# Side-chain swaps in a minibinder against the ATP synthase epsilon chain

The target, the ATP synthase epsilon chain from Thermotogaceae: MIEVEILSPTSVCWKGKTSFVLVRTVVGAMGILPRRAPIVAQLAVDYVRCVTENGEKVFATYGGYMSCDGESKITIVASVVVPAEELDPHVFKDARERAEKLMEFEKKLYKNAKVEVDVKKGK

The starting design, a 91-residue minibinder: SNIMEEISKKVSPKNTMIFAQGMIVAYLMKEEGISDDEILSYVLRFVIKKFKKENGGKLDKTFLKDLKIFERLAKRFLKNGESLGDFSLNQ

In silico complex, binder last:
Amino acid sequence: MIEVEILSPTSVCWKGKTSFVLVRTVVGAMGILPRRAPIVAQLAVDYVRCVTENGEKVFATYGGYMSCDGESKITIVASVVVPAEELDPHVFKDARERAEKLMEFEKKLYKNAKVEVDVKKGK
Amino acid sequence: SNIMEEISKKVSPKNTMIFAQGMIVAYLMKEEGISDDEILSYVLRFVIKKFKKENGGKLDKTFLKDLKIFERLAKRFLKNGESLGDFSLNQ
């Protein structure tokens, strides 16, 4: 599980445990799995999508950076955060469909990475 | 120009975050290909609803003044295709 904190200058917008995080950085989309190596990325004006045990949590962010510390903790700091729960979902259909496709693709990569690790251990 | 900076300069400090959130929604709707008229209508209702939720269902004169400022800035953003700006947390 990944611990996620989403912070703005005025509040802790959300904290939760996730199995997968999808962000859009200024250079492209990035999926974060529990074993992700340390990385810092500048976020585009877009959505952060977190898969939790209770469903998905989605936030629009502006002026954000993401830090993954390599110990399954993600901190996102952004100047403006809008929880997607406050938005009309049918207005943003295409963004959600694209994110769902990317999440499915990134989950497949996670499954394949686990298989590669198990093969190496079996040697 | 930096639309997000103009919001913080022209709108009262109490209301800056709500209108910044409205502008982010306008930007994302524009990226989805939604028409300018629909975007403007939606984000005006969005910020009014959000203010009411945070303030016991009431509007006040300060918010109404700021709303007119936000409407002008949102119209300019939508018409000119301005960027939101290069906002960084280390400013």
């Amino acid at each position: 599980m990944i611990e996620v904190e989403i912070l703005s200058p005025t509040s802790v917008c959300w904290k939760g445990k996730t199995s997968f995080v999808l962000v859009r950085t200024v250079v492209g989309a990035m999926g974060i799995l529990p074993r992700r190596a340390p990385i810092v990325a500048q976020l585009a004006v877009d959505y952060v999508r977190c898969v939790t045990e209770n469903g998905e949590k989605v936030f629009a962010t502006y002026g954000g950076y993401m830090s993954c510390d390599g110990e399954s903790k993600i901190t996102i700091v952004a100047s403006v955060v809008v929880p997607a729960e406050e938005l009309d979902p049918h207005v943003f259909k295409d963004a959600r469909e694209r994110a769902e496709k990317l999440m499915e693709f990134e989950k497949k990569l996670y499954k394949n990475a686990k298989v590669e690790v198990d093969v190496k251990k079996g040697k | 120009s930096n639309i997000m900076e103009e919001i913080s300069k022209k709108v009262s400090p109490k209301n800056t975050m709500i209108f910044a959130q409205g502008m982010i929604v306008a930007y994302l709707m524009k990226e989805e290909g939604i028409s300018d008229d629909e975007i403007l209508s939606y984000v005006l209702r969005f910020v009014i609803k959000k203010f009411k939720k945070e303030n016991g269902g009431k509007l006040d004169k300060t918010f109404l003044k700021d709303l007119k400022i936000f409407e002008r800035l949102a119209k300019r953003f939508l018409k000119n295709g301005e960027s939101l700006g290069d906002f960084s947390l280390n400013q």

The site combined target strands, carrying Y47, Y62 and S79 to V82, with a neighbouring stretch of loop and helix from E86 to A95. The binder laid its second helix across this surface, flanked by its first and third helices and a loop near its C-terminus. All structures and binding effects described here were inferred by computation, and none was observed experimentally.

## 1. I18T and L64E

The first mutant replaced binder I18, in helix 2, with threonine and L64, in helix 4, with glutamate. Neither original residue had a steady contact with the target.

It outperformed the starting design in silico by a wide margin, and both swaps were carried forward. The new residues also lacked steady contacts, so the interface offered no explanation, and neither swap could be credited alone.

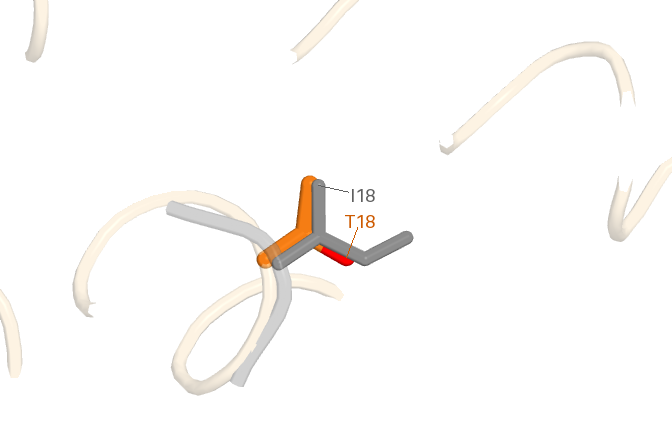
The I18T swap, with the old side chain gray and the new one orange; target residues, blue in the close-ups, are too distant to be drawn here. Here and below, any dashes link polar atoms that lie close in one sampled model; the text counts only contacts that most of the models share.

## 2. Y27R, Y42R and K50R

Three binder positions became arginine. Y27, in helix 2, had rested on target V45. In helix 3, Y42 had hydrogen-bonded to the backbone of target D88 and packed against D88 and V91, while K50 formed a salt bridge with target E86.

The mutant severely underperformed the best design so far in silico and could not be placed reliably on the target. Losing two aromatic rings was a plausible cause, although the swaps were not separated.

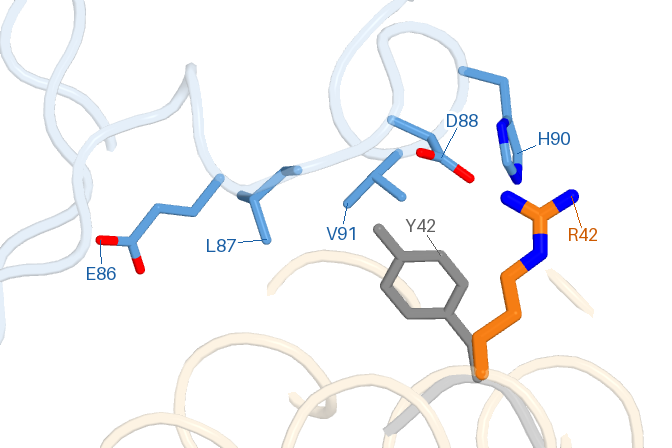
Y42R, laid onto the earlier design's pose, beside target E86, L87, D88, H90 and V91.

## 3. E38N

Binder E38, in helix 3, only grazed target H90. It was swapped for the shorter, neutral asparagine.

In silico, the mutant underperformed heavily. N38 had no steady partner; binder L28 left target V45, and binder M29 reached target F92. These small changes did not account for so large a loss.

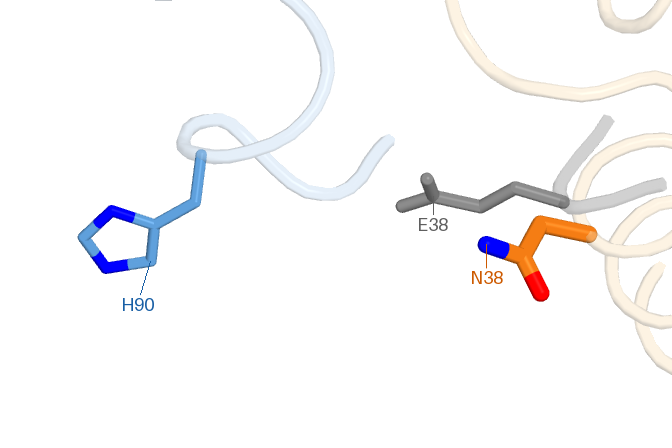
E38N beside target H90.

## 4. A20F, Y27V and E32I

All three swaps lay in binder helix 2. A20 had brushed target V80, and Y27 had packed on V45. E32 had lain against target F92, D94 and A95, hydrogen-bonding to the backbone of the latter two despite sharing the charge of D94.

The mutant greatly underperformed in silico, and its position on the target was uncertain. Phenylalanine may have crowded V80, and isoleucine could not supply glutamate's hydrogen bonds, but the blame could not be divided.

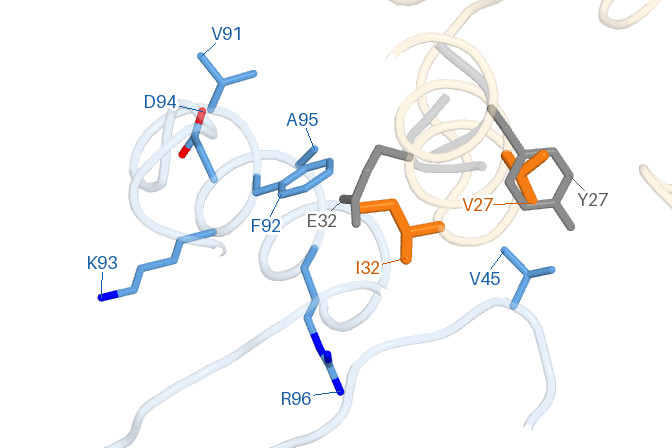
E32I and Y27V with target V45 and the stretch from V91 to R96.

## 5. I24L

Binder I24, midway along helix 2, packed against target Y62 and V80. It was exchanged for its isomer, leucine.

This mutant outperformed the best design so far in silico and replaced it. L24 kept both partners and added target A60 and T61, while binder A20 settled onto V80. Leucine branches farther from the backbone, which probably let it cover the strand surface more fully; it also generally suits helices better.

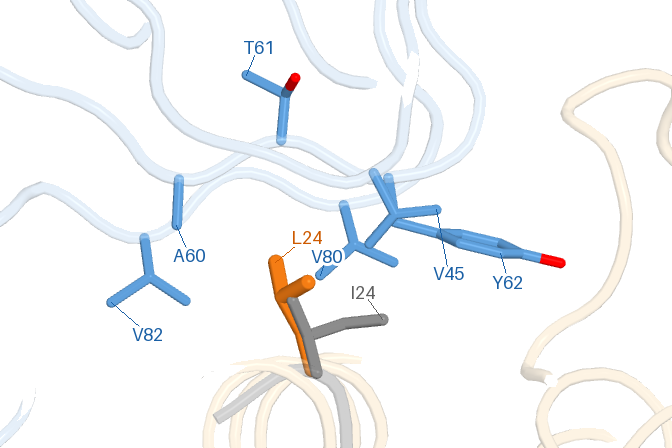
I24L among target V45, A60, T61, Y62, V80 and V82.

## 6. E32N and L89P

Binder E32, which packed on target F92 and D94 and bonded to the backbone of D94 and A95, became asparagine. Loop residue L89, in glancing contact with target S79, became proline.

Together, the swaps underperformed by a large margin in silico. N32 merely packed on A95, and P89 met target P9. The shorter side chain may have fallen short of the target backbone, though proline could also have constrained the loop.

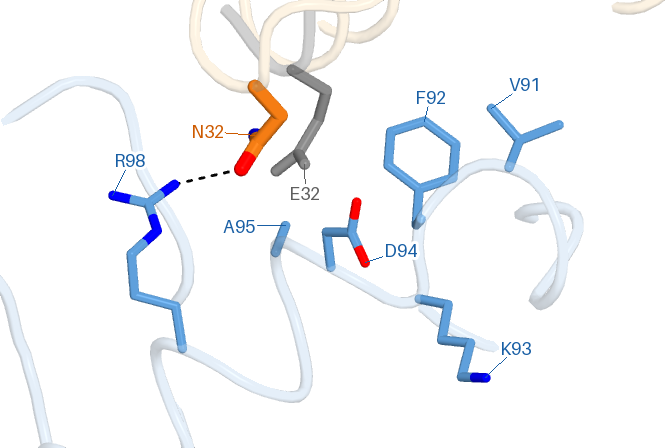
E32N beside target V91 to A95 and R98.

## 7. F51H

Histidine replaced binder F51, a helix 3 residue without a steady target contact.

The mutant roughly matched the best design so far in silico and was not adopted. H51 likewise stayed off the interface, suggesting that either ring could be accommodated there.

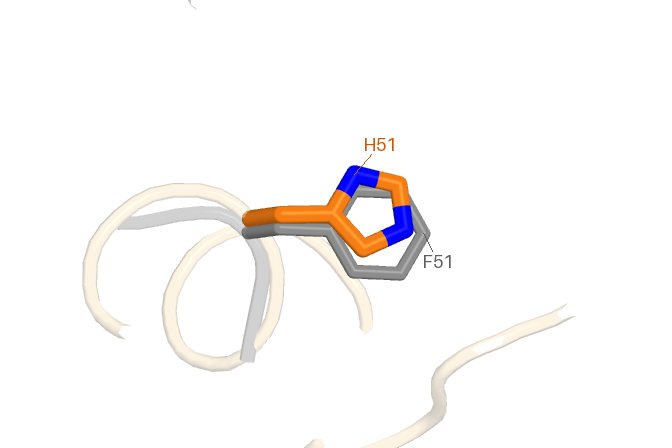
F51H, with no target residue near enough to be drawn.

## 8. M17I, E32K and F46L

In binder helix 2, M17 had packed on target V80, and E32 had bonded to the target backbone at D94 and A95. F46, in helix 3, had leaned on target L87.

The combination underperformed sharply in silico, leaving no dependable model of the complex. Lysine might have complemented D94, but any such benefit was apparently outweighed by the loss of glutamate, the reshaping of hydrophobic contacts, or both.

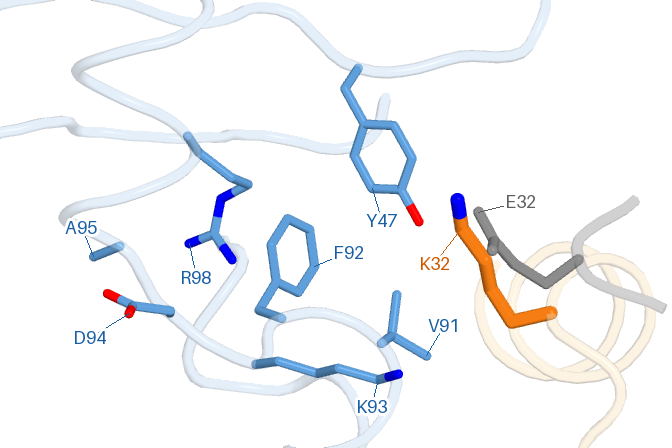
E32K with target Y47, V91 to A95 and R98.

## 9. E32Q and Y42F

One swap neutralized binder E32, beside target D94 and A95. The other removed the hydroxyl from binder Y42, which bonded to the backbone of target D88.

Conservative as both were, the mutant drastically underperformed in silico, with no trustworthy binding arrangement. Each swap altered a group that bonded to target backbone, so either could have been responsible.

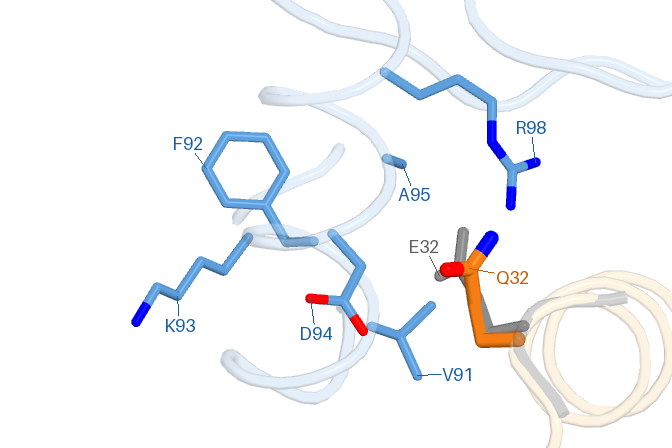
E32Q next to target V91 to A95 and R98.

## 10. Y27F and L28Q

These adjacent swaps changed binder Y27, on target V45, and binder L28, on target V45 and Y47.

The outcome in silico was a large underperformance. F27 still packed on V45, whereas Q28 kept only Y47. Elsewhere, binder M17 reached target P9 and binder E32 left F92. A polar amide on a hydrophobic patch seemed the likelier cause, though it was not tested alone.

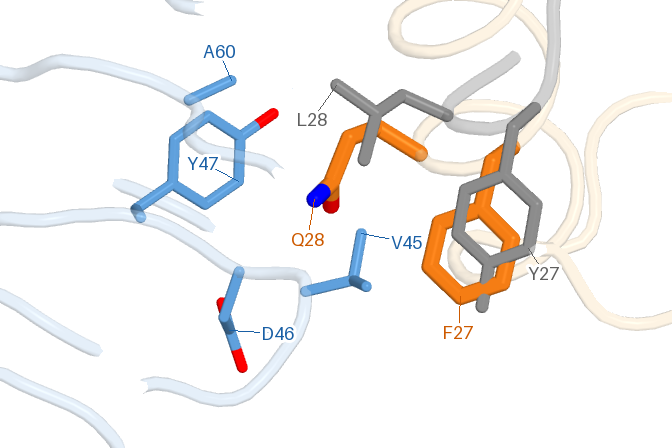
L28Q and Y27F against target V45, D46, Y47 and A60.

## 11. E38R and Y42K

Two helix 3 positions of the binder became basic: E38, at the fringe of target H90, and Y42, which engaged target D88 and V91.

This mutant underperformed badly in silico. K42 formed a salt bridge with D88, but R38 found no steady partner and the binder shifted, pulling its A20 from V80 and its E32 from D94. The new charge pair evidently did not compensate for what the two swaps cost.

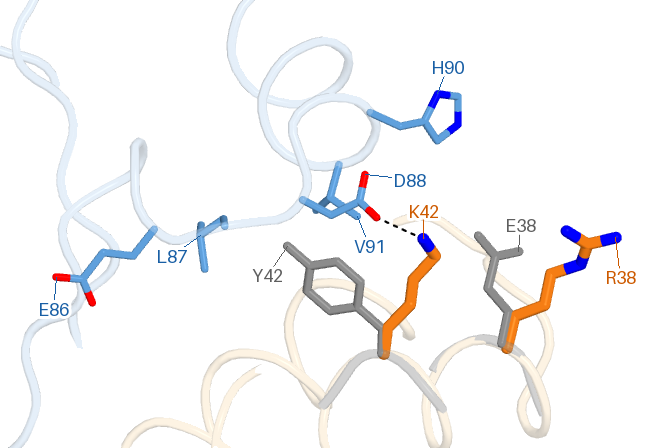
Y42K and E38R near target E86, L87, D88, H90 and V91.

## 12. Y42F

Here binder Y42 alone became phenylalanine. Its ring had packed on target D88 and V91, and its hydroxyl had bonded to the D88 backbone.

The single swap was enough for the mutant to underperform severely in silico, and the binder no longer had a credible placement. Because the ring remained, the hydroxyl appeared to be the anchor. This would also fit the losses with arginine and lysine at this position.

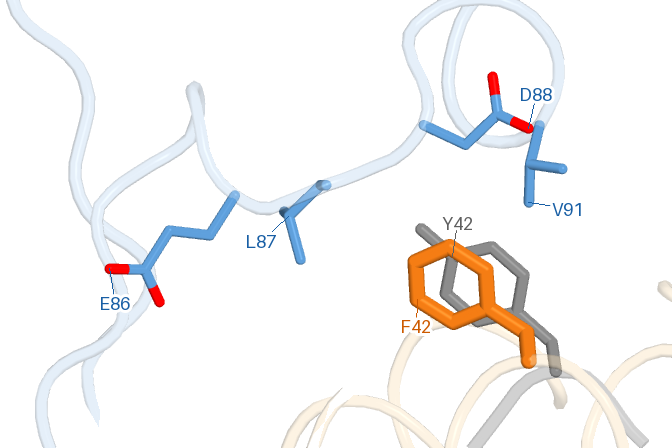
Y42F facing target E86, L87, D88 and V91.

## 13. A20P

Proline replaced binder A20, which sat within helix 2 against target V80.

In silico, it underperformed alanine by a wide margin. P20 still touched V80, but the binder moved: its M17 lost V80, and its E32 lost F92 and the bond to D94. Proline lacks the amide hydrogen needed for helical bonding and probably distorted the main binding helix.

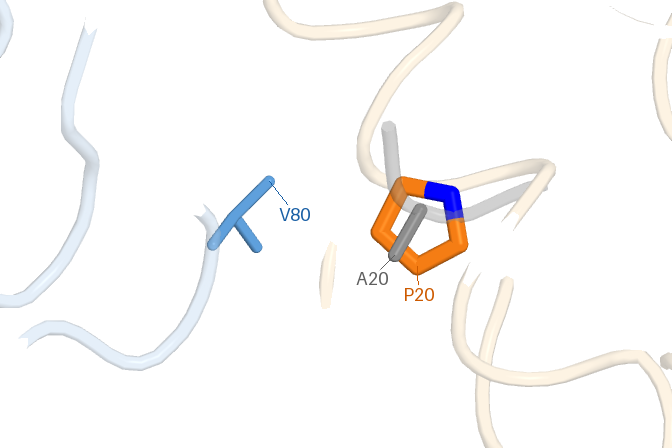
A20P against target V80.

## 14. Q21K, Y27R and E32Q

Binder Q21, in helix 2, had packed on target V80 and V82 while hydrogen-bonding to the backbone of V81. It was swapped along with Y27, on target V45, and E32, at target D94 and A95.

The mutant underperformed in silico, plainly but not severely. K21 kept the packing without the hydrogen bond, R27 still lay on V45, and Q32 bonded to the V91 backbone instead. Binder A20 and V25 lost target V80 and V82, respectively. The forfeited backbone bonds may have loosened the helix's fit.

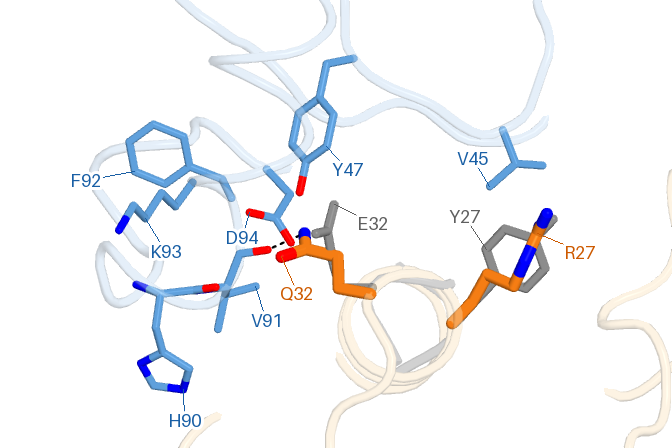
E32Q and Y27R with target V45, Y47 and H90 to D94.

## 15. Q21Y and Y27F

Tyrosine replaced binder Q21, which gripped the target strand from V80 to V82, and phenylalanine replaced binder Y27, on target V45.

The pair underperformed greatly in silico, and no convincing complex emerged. F27 had preserved its contact in mutant 10, so suspicion fell on Y21, whose bulky ring probably could not reproduce glutamine's bond to V81.

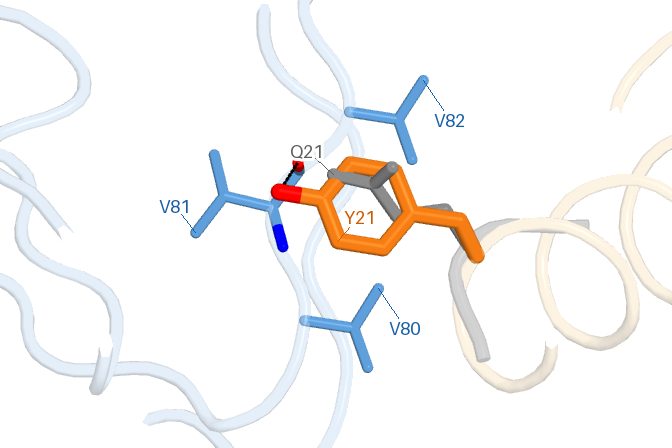
Q21Y at target V80, V81 and V82.

## 16. V11T, L44K and S83E

These swaps changed binder loop residues V11 and S83, along with L44 in helix 3. None had been in steady contact with the target.

The mutant outperformed the best design so far in silico, and all three swaps were retained. The new residues stayed off the interface, yet binder M17 gained target P9 and T10, and M29 gained F92. Binder E32 gave up its packing on F92 and D94 and its bond to D94. A more polar exterior may have subtly reseated the binder, but no individual swap could be credited.

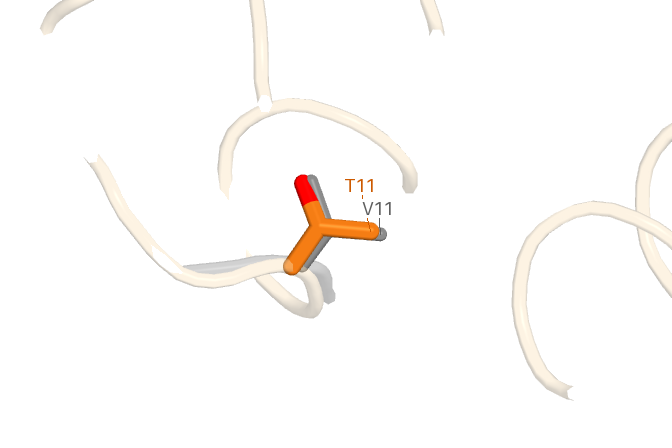
V11T, with no target residue close enough to appear.

## 17. L28K

Binder L28, now packing on target Y47, was swapped for lysine.

Compared with the best design so far, the mutant underperformed heavily in silico. K28 stayed on Y47 and formed a salt bridge with target D46, while binder F87 lost its backbone bond to target S79. As the glutamine mutant had hinted, this position seemed to need hydrophobic bulk more than a polar partner.

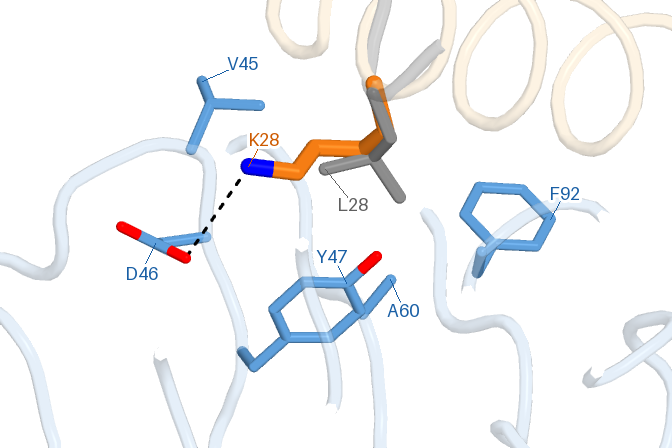
L28K among target V45, D46, Y47, A60 and F92.

## 18. K65R

Arginine replaced binder K65, in helix 4, which had no steady target partner.

The two designs performed about equally in silico, and lysine was kept. R65 preserved the charge and stayed off the interface. Binder F46 lost its packing on target V82, with little apparent cost.

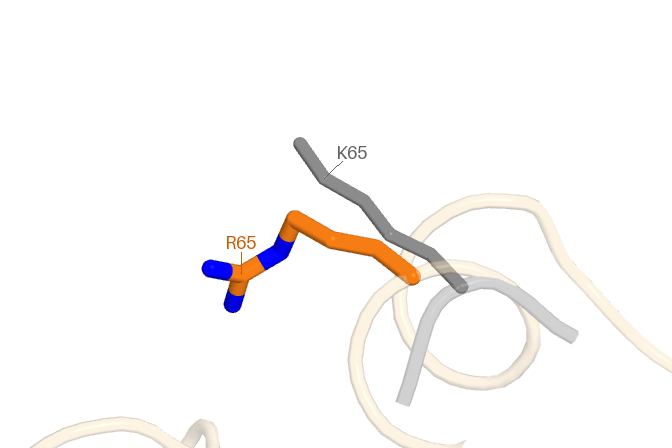
K65R, too far from the target for any of its residues to be drawn.

## 19. L28A, I34L and L84A

Alanine replaced binder L28, on target Y47, and loop residue L84, on target Y62. In another binder loop, I34, which skimmed target V91, became leucine.

The mutant substantially underperformed in silico. A28 touched target F92 instead of Y47, L34 packed on V91, and A84 only grazed V45. Binder G85 and F87 lost their backbone bonds to target Y62 and S79, although F87 gained V45 and binder E32 regained F92. Trimming both leucines probably uncovered the target tyrosines and unseated the loop.

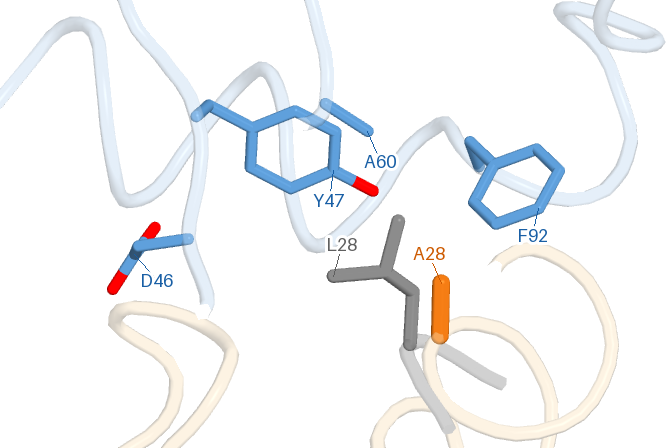
L28A near target D46, Y47, A60 and F92.

## The final design and what the target favored

Mutant 16 was the best design overall. It carried V11T, I18T, I24L, L44K, L64E and S83E, far outperformed the start in silico, and had a confidently predicted interface.

Its sequence: SNIMEEISKKTSPKNTMTFAQGMLVAYLMKEEGISDDEILSYVKRFVIKKFKKENGGKLDKTFEKDLKIFERLAKRFLKNGEELGDFSLNQ

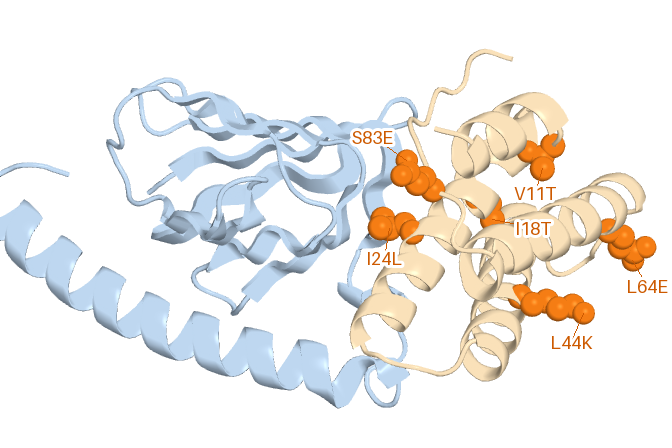
The final complex, with the target pale blue, the binder pale orange and side chains that differ from the start shown as orange spheres.

The predictions favored a hydrophobic face on binder helix 2: leucine at 24 over target A60 to Y62 and V80, leucine at 28 on Y47, a small helix-forming alanine at 20 on V80, and methionines at 17 and 29 toward the edges. Binder L84 and F87 extended this packing to target Y62 and S79, supported by backbone bonds from the same loop.

They also favored polar groups able to reach the target backbone. The clearest was the hydroxyl of binder Y42, at D88. Binder Q21, at V81, and E32, at A95, appeared worth keeping too, although they were changed only in combinations. In the final model, binder E32 and K50 also formed salt bridges with target R98 and E86, respectively.

The predictions disfavored proline at binder position 20, loss of the Y42 hydroxyl, and trading the packing of L28 or Y42 for a salt bridge. Away from the interface, two sets of polar or charged swaps helped, but the loss with E38N showed that even a peripheral residue could matter.